The target is a T9SS type A sorting domain-containing protein from Nitrosopumilales, possibly just one domain of it.

Target sequence: MRSRSAVIEAQFDNDKLILSGAVYKTLSFSEDLFIDIFDQRGNLVNEVALKDGASGHFSKVISQPFSPGVYVAQLEYHDLIVTDFFSVN

Starting nanobody, numbered sequentially rather than by an antibody scheme: EVQLVESGGGLVQPGGSLRLSCAASDYTFSTYILGWYRQAPGKGREFVAAINYRGSTGYADSVKGRFTISRDNSKNTVYLQMNSLRAEDTAVYYCAAWLLRRGPYFYWGQGTQVTVSS

The two are predicted to dock like this:
Amino acid sequence: MRSRSAVIEAQFDNDKLILSGAVYKTLSFSEDLFIDIFDQRGNLVNEVALKDGASGHFSKVISQPFSPGVYVAQLEYHDLIVTDFFSVN
Amino acid sequence: EVQLVESGGGLVQPGGSLRLSCAASDYTFSTYILGWYRQAPGKGREFVAAINYRGSTGYADSVKGRFTISRDNSKNTVYLQMNSLRAEDTAVYYCAAWLLRRGPYFYWGQGTQVTVSS
Repeated sequence: MRSRSAVIEAQFDNDKLILSGAVYKTLSFSEDLFIDIFDQRGNLVNEVALKDGASGHFSKVISQPFSPGVYVAQLEYHDLIVTDFFSVN
Repeated sequence: EVQLVESGGGLVQPGGSLRLSCAASDYTFSTYILGWYRQAPGKGREFVAAINYRGSTGYADSVKGRFTISRDNSKNTVYLQMNSLRAEDTAVYYCAAWLLRRGPYFYWGQGTQVTVSS
């Protein structure tokens, strides 16, 4: 049973970060949703916009260099917080 | 206030196993990433493993396949099962809670010593 109005998955493969998921809650048309990427020390290393209140499913591909390590992808909007991990070797 | 209390450290032979526990205070449990870091003498503190509220996990490459992080939400407790221990796993192991909402704040336990020695 789901207690949150969104999910996020992060996969890193072949120097590409694939962010996918769903937002089940209707958002204001004027609000962007953001996915923040943190390294394992807690530093923000990127922020990805989801345009036009991305209610429904989303998939984003990020091609950027990442240092080896474990990262957190976080989707936050008001009280809505969902996260996933990805690893860069 | 976040409080983290570790237990389960000790002396073990190479190839042995230990299970660490970290009891966390429960009022902010669902917003924290919980995990383990370790610090060997004369070295910096190193990431080991982390788990989020949903059960997704991340592991340092040096422990993948040997260590398993898990979580019991009914007890607000995180575990680190350590198998196939090696001398290089010797360190003080710290439970950590990572507060994401207000920036990258870490809360730390007092640490538990793990010694792997033949």

All structures and changes in binding described here are computed predictions, and no measurement has confirmed them.

Problem: How does the starting nanobody respond to three CDR3 mutations, L to V at position 100, P to S at 104 and F to Y at 106?

Solution: The candidate underperforms in silico, so the starting design remains the current lead. The original L100, P104 and F106 rest against target V72, G42 and R41, respectively. The mutant cannot be placed reliably, which leaves its contacts unknown and the responsible mutation unidentified.

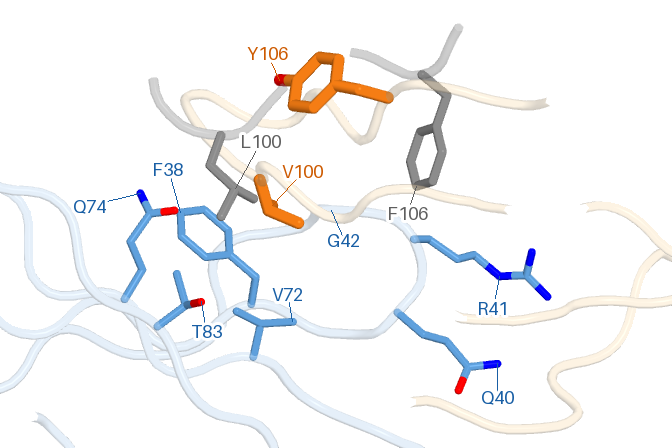
L100V and F106Y near target F38, R41, G42 and V72, with old side chains gray, new ones orange and target residues blue. Only one of the repeated predictions is pictured each time, with dashes for its possible hydrogen bonds; only those that persist from model to model count as bonds in the text.

Problem: What happens with W to S at position 98, in CDR3?

Solution: It underperforms in silico and is dropped. W98 lies across target Q40, G42 and V72, whereas S98 yields no dependable binding model. A small polar side chain probably cannot replace the ring's nonpolar surface.

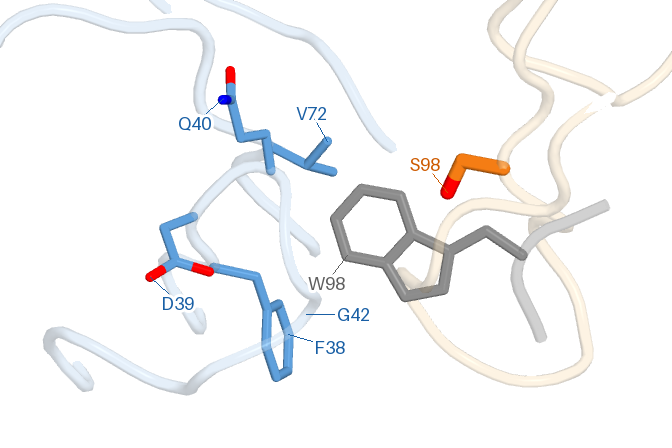
W98S beside target Q40, G42 and V72.

Problem: How does R to A at position 54, in CDR2, compare?

Solution: This candidate outperforms by a wide margin in silico and becomes the current lead. R54 forms a salt bridge with target D84 and a hydrogen bond to the target's I8 backbone, while A54 makes no lasting contact. Lost bonds do not explain a gain, but burying and immobilizing a long, charged side chain may cost more than those bonds repay.

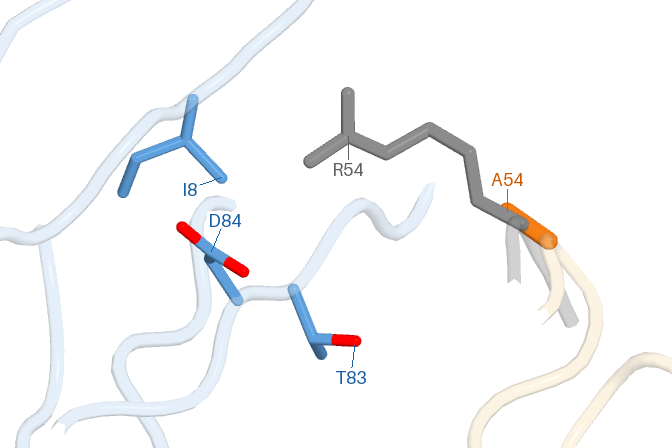
R54A with target I8, T83 and D84.

Problem: With A54 in place, what does G to F at position 58, in CDR2, do?

Solution: The candidate underperforms badly in silico and is discarded. G58 only grazes target V70 and F85, and with F58 the complex has no trustworthy arrangement. Although those neighbors are hydrophobic, there is probably too little room for a ring.

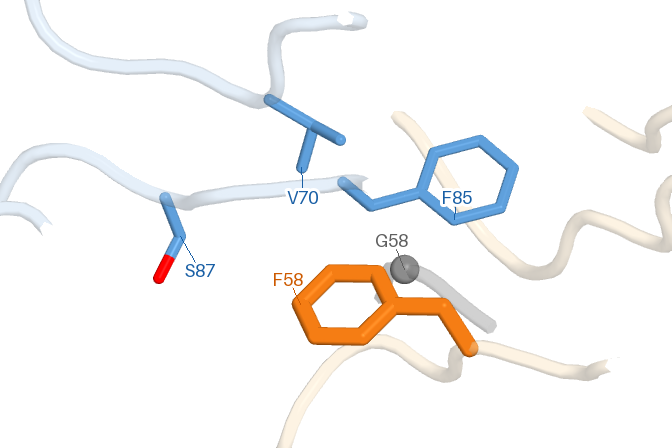
G58F near target V70, F85 and S87.

Problem: What follows from T to D at position 31 in CDR1, with W to I at 98 and P to A at 104 in CDR3?

Solution: The trio outperforms in silico, and all three mutations enter the current lead. Neither T31 nor D31 holds a steady contact here. I98 gives up the tryptophan's contacts, A104 stays against target G42, and the nanobody's L100 gains a backbone hydrogen bond to target Q74. The loop may settle differently, though no single mutation can be credited. Given the serine result, position 98 may need some hydrophobic bulk without needing tryptophan.

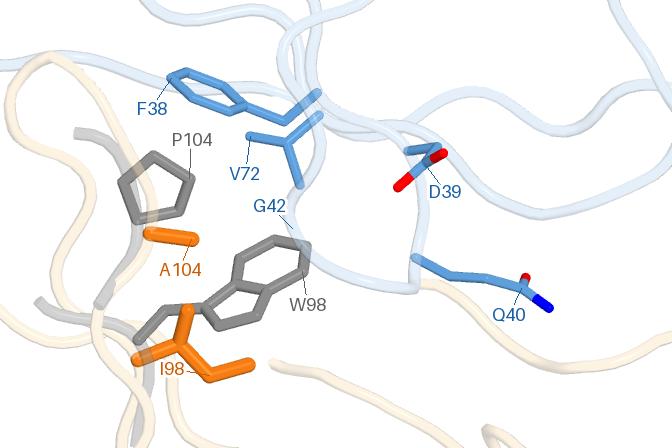
W98I and P104A near target F38, Q40, G42 and V72.

Problem: Does T to G at position 28, in CDR1, make a difference?

Solution: The candidate roughly ties in silico, and the current lead stands. Neither residue engages the target, consistent with a position outside the interface.

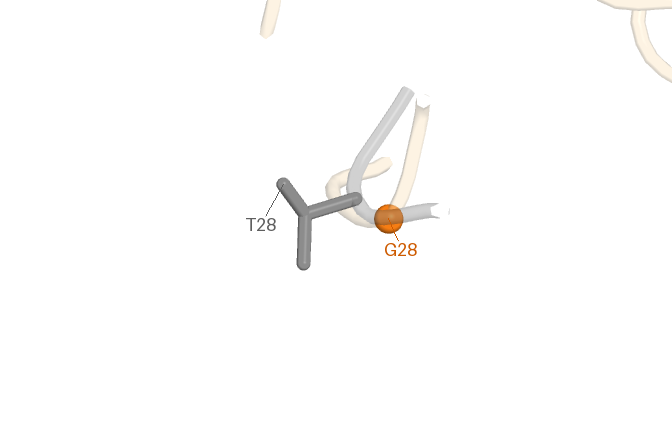
T28G, with no target residue close enough to be drawn.

Problem: What if T to G at position 28 comes with G to A at 58 and G to R at 103, in CDR3?

Solution: Performance in silico is again about level, so nothing is kept. G28 stays clear of the target, and R103 merely brushes target F38, as glycine does. A58 now nestles against target V70 and F85, suggesting that a methyl group fits where a ring does not, with no evident benefit in this combination.

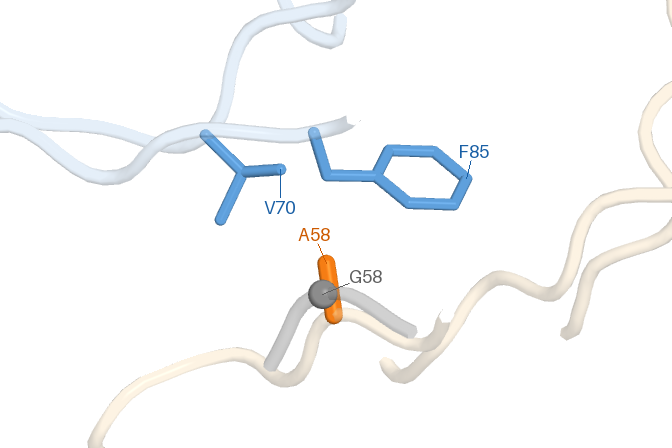
G58A beside target V70 and F85.

Problem: How does the current lead take A to R at position 54?

Solution: Restoring arginine underperforms in silico, so A54 stays. Neither residue makes a stable contact in this background, so contacts do not explain the loss. It does agree with the earlier result that arginine is unfavorable here.

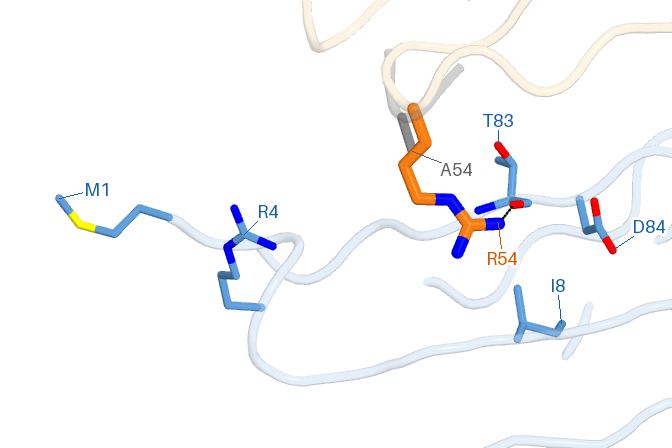
A54R near target R4, I8, T83 and D84.

Problem: What is the effect of A to Y at position 50 and Y to S at 59, both in CDR2, plus R to A at 101 in CDR3?

Solution: The set underperforms severely in silico and is rejected. In the current lead, A50 sits against target F85, Y59 skims target V70 and S87, and R101 lightly meets target E76 and I81. The mutant has no reliable placement. Crowding of target F85 by Y50 is plausible, but the other mutations could also contribute.

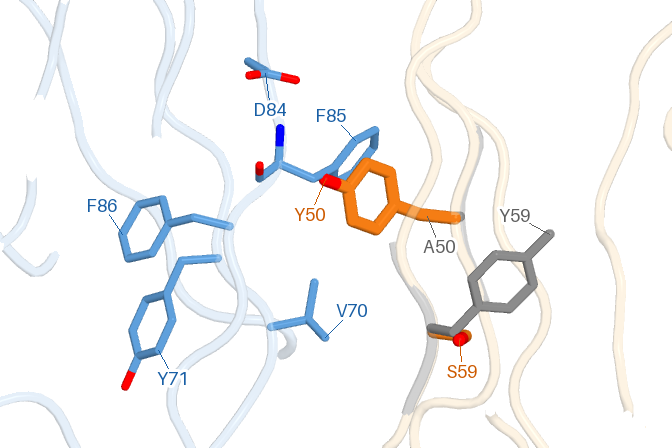
A50Y and Y59S, laid onto the earlier design's pose, near target V70, D84 and F85.

Problem: How do Y to M at position 53 in CDR2, G to T at 103 and F to P at 106 fare together?

Solution: In silico they underperform heavily, and none is retained. M53 reaches target I81, where Y53 has no steady contact, and the nanobody's R102 gains a salt bridge with target E47. However, P106 loses the ring's contact with target R41 and G42, T103 loses a faint touch on target F38, and L100 no longer leans on target Q74. Proline may distort CDR3, outweighing the new contacts, though its effect is not isolated.

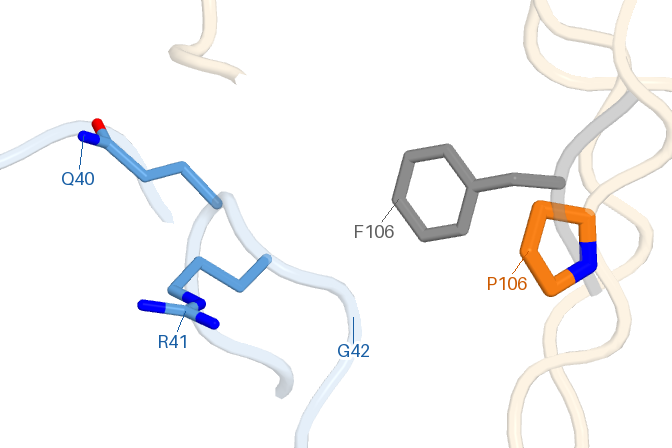
F106P beside target Q40, R41 and G42.

Problem: What comes of I to F at position 51 and T to I at 57, both in CDR2, with L to Q at 100?

Solution: This candidate greatly underperforms in silico and is set aside. I51 and T57 are marginal neighbors of target F85, whereas L100 fits against target F38, V72 and Q74. No convincing complex emerges for the mutant. Polar glutamine probably suits that largely hydrophobic patch poorly, but the CDR2 mutations may share the blame.

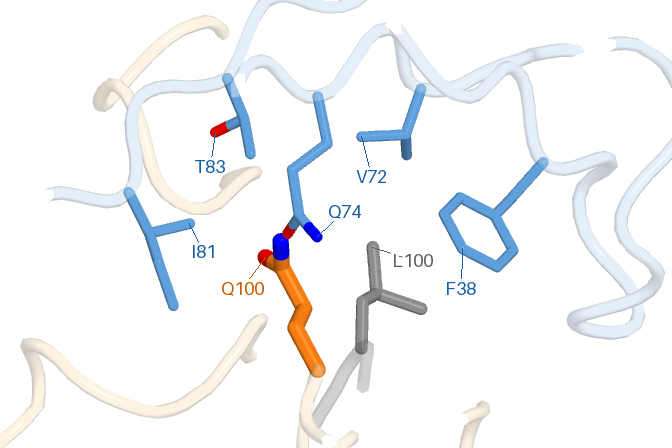
L100Q, laid onto the earlier design's pose, near target F38, V72 and Q74.

Problem: Where do G to Y at position 58, L to I at 100 and F to I at 106 leave the design?

Solution: It underperforms sharply in silico, leaving the current lead unchanged. The mutant's position on the target is uncertain. Y58 may crowd target V70 and F85, as suspected for phenylalanine. The isoleucines also reshape the side chains that meet target F38, V72 and Q74 (position 100) and target R41 and G42 (position 106).

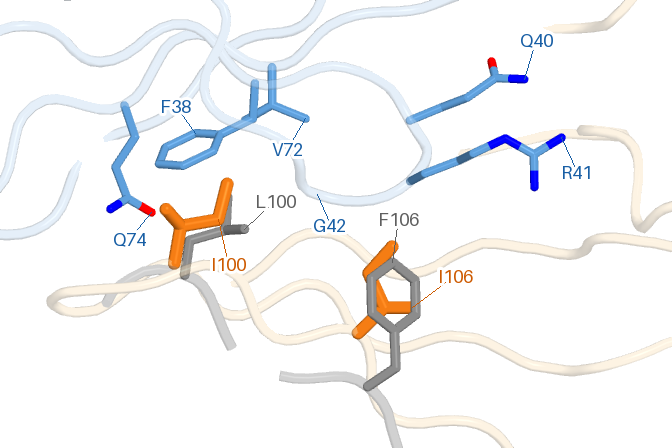
L100I and F106I near target F38, R41, G42, V72 and Q74.

Problem: What about I to Y at position 51, A to Q at 104 and F to Q at 106?

Solution: The combination underperforms by a large margin in silico and is not adopted. I51 just reaches target F85, while A104 and F106 cover target G42, with F106 also against target R41. The mutant gives no credible model. Flexible, polar glutamines may cover this glycine poorly, although Y51 cannot be ruled out.

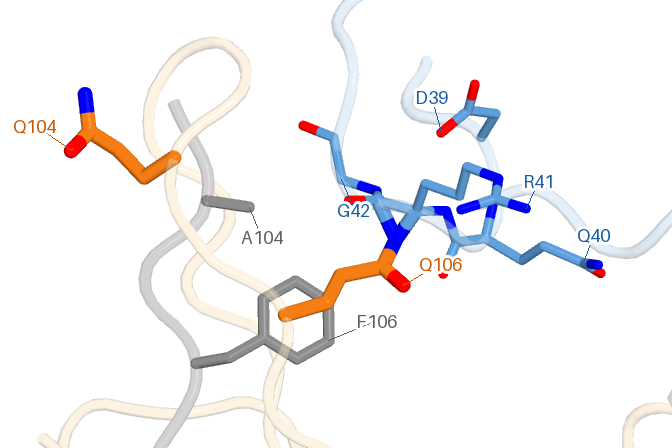
A104Q and F106Q beside target Q40, R41 and G42.

Problem: On its own, what does L to Y at position 100 do?

Solution: Tyrosine strongly underperforms in silico, so leucine stays. Y100 still meets target F38 and V72 and keeps the backbone hydrogen bond to target Q74, but no longer presses against that residue. The loss looks modest for so large a drop, suggesting that the site is sensitive to shape and fits leucine better than a rigid ring.

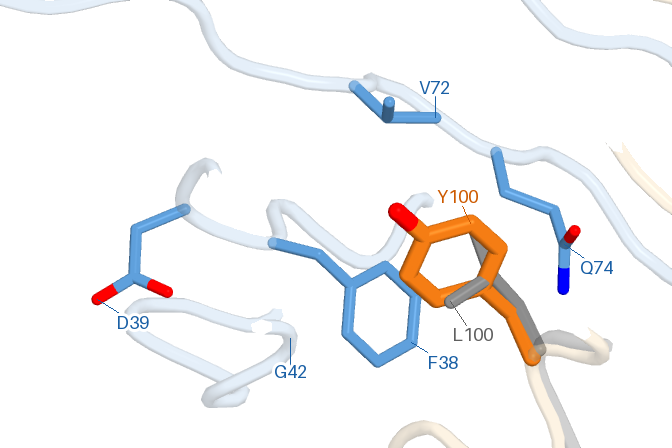
L100Y with target F38, V72 and Q74.

Problem: How do A to G at position 54, G to R at 103 and F to Y at 106 perform?

Solution: They roughly match the current lead in silico and are not carried forward. G54 makes no steady contact, like alanine, and R103 only skirts target F38. Y106 preserves the ring's contact with target R41 and G42 and adds a hydrogen bond to the G42 backbone, while the nanobody's D31 now meets target I81. Either aromatic residue seems acceptable at 106.

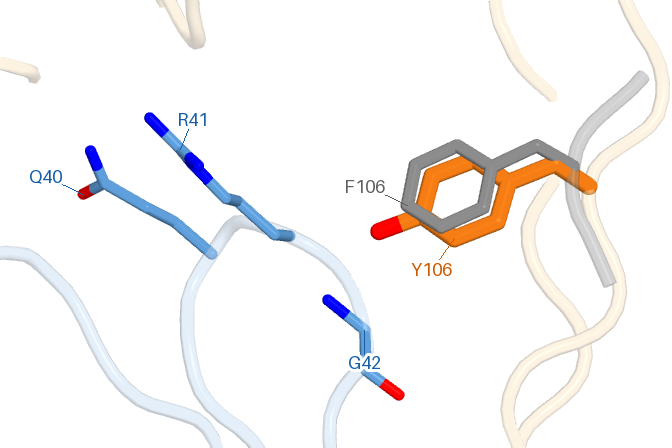
F106Y beside target Q40, R41 and G42.

Problem: What results from T to G at position 28, S to E at 30 in CDR1, and G to R at 103?

Solution: The candidate outperforms in silico and becomes the current lead with all three mutations. G28 remains out of contact and R103 stays at the fringe of target F38. Unlike serine, E30 lightly touches target R2 and R4, and the nanobody's D31 comes against target I81. Because G28 and R103 also appear in candidates that tie, attraction between E30 and the arginines is a reasonable explanation, although E30 is never tested alone.

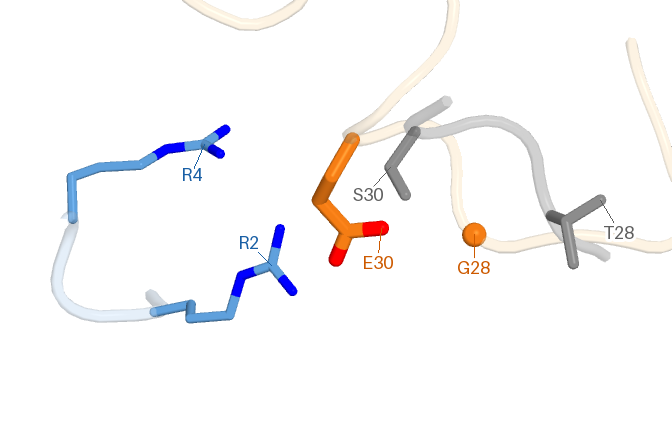
S30E and T28G with target R2 and R4.

This last candidate is the best overall and far outperforms the starting design in silico. It carries G28, E30, D31, A54, I98, R103 and A104, and its interface is predicted with confidence.

Final nanobody: EVQLVESGGGLVQPGGSLRLSCAASDYGFEDYILGWYRQAPGKGREFVAAINYAGSTGYADSVKGRFTISRDNSKNTVYLQMNSLRAEDTAVYYCAAILLRRRAYFYWGQGTQVTVSS

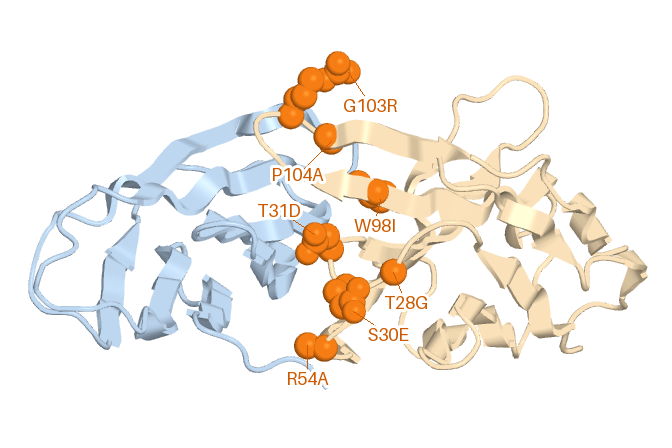
The whole final complex, with the target pale blue, the nanobody pale orange and side chains that differ from the start as orange spheres.

The predictions favor a binder that covers the target's exposed strands with closely fitting hydrophobic side chains. Nanobody L100 suits target F38, V72 and Q74, while a small A104 and an aromatic residue at 106 cover target G42. Nanobody I33 and A50 meet target F85, and framework F47 meets target Q40 and V70. Hydrogen bonds link nanobody Y37, N52 and S56 to target Q40, T83 and D84, respectively, though these positions are never varied.

At the edges, the models favor complementary charges: acidic nanobody residues 30 and 31 near target R2 and R4, with D31 forming a salt bridge to R2, and nanobody R101 paired with target E76. They also favor small side chains at nanobody positions 54 and 58. The clearest things to avoid are arginine at 54, a large ring at 58, serine at 98 and tyrosine at 100, with weaker evidence against nonaromatic residues at 106.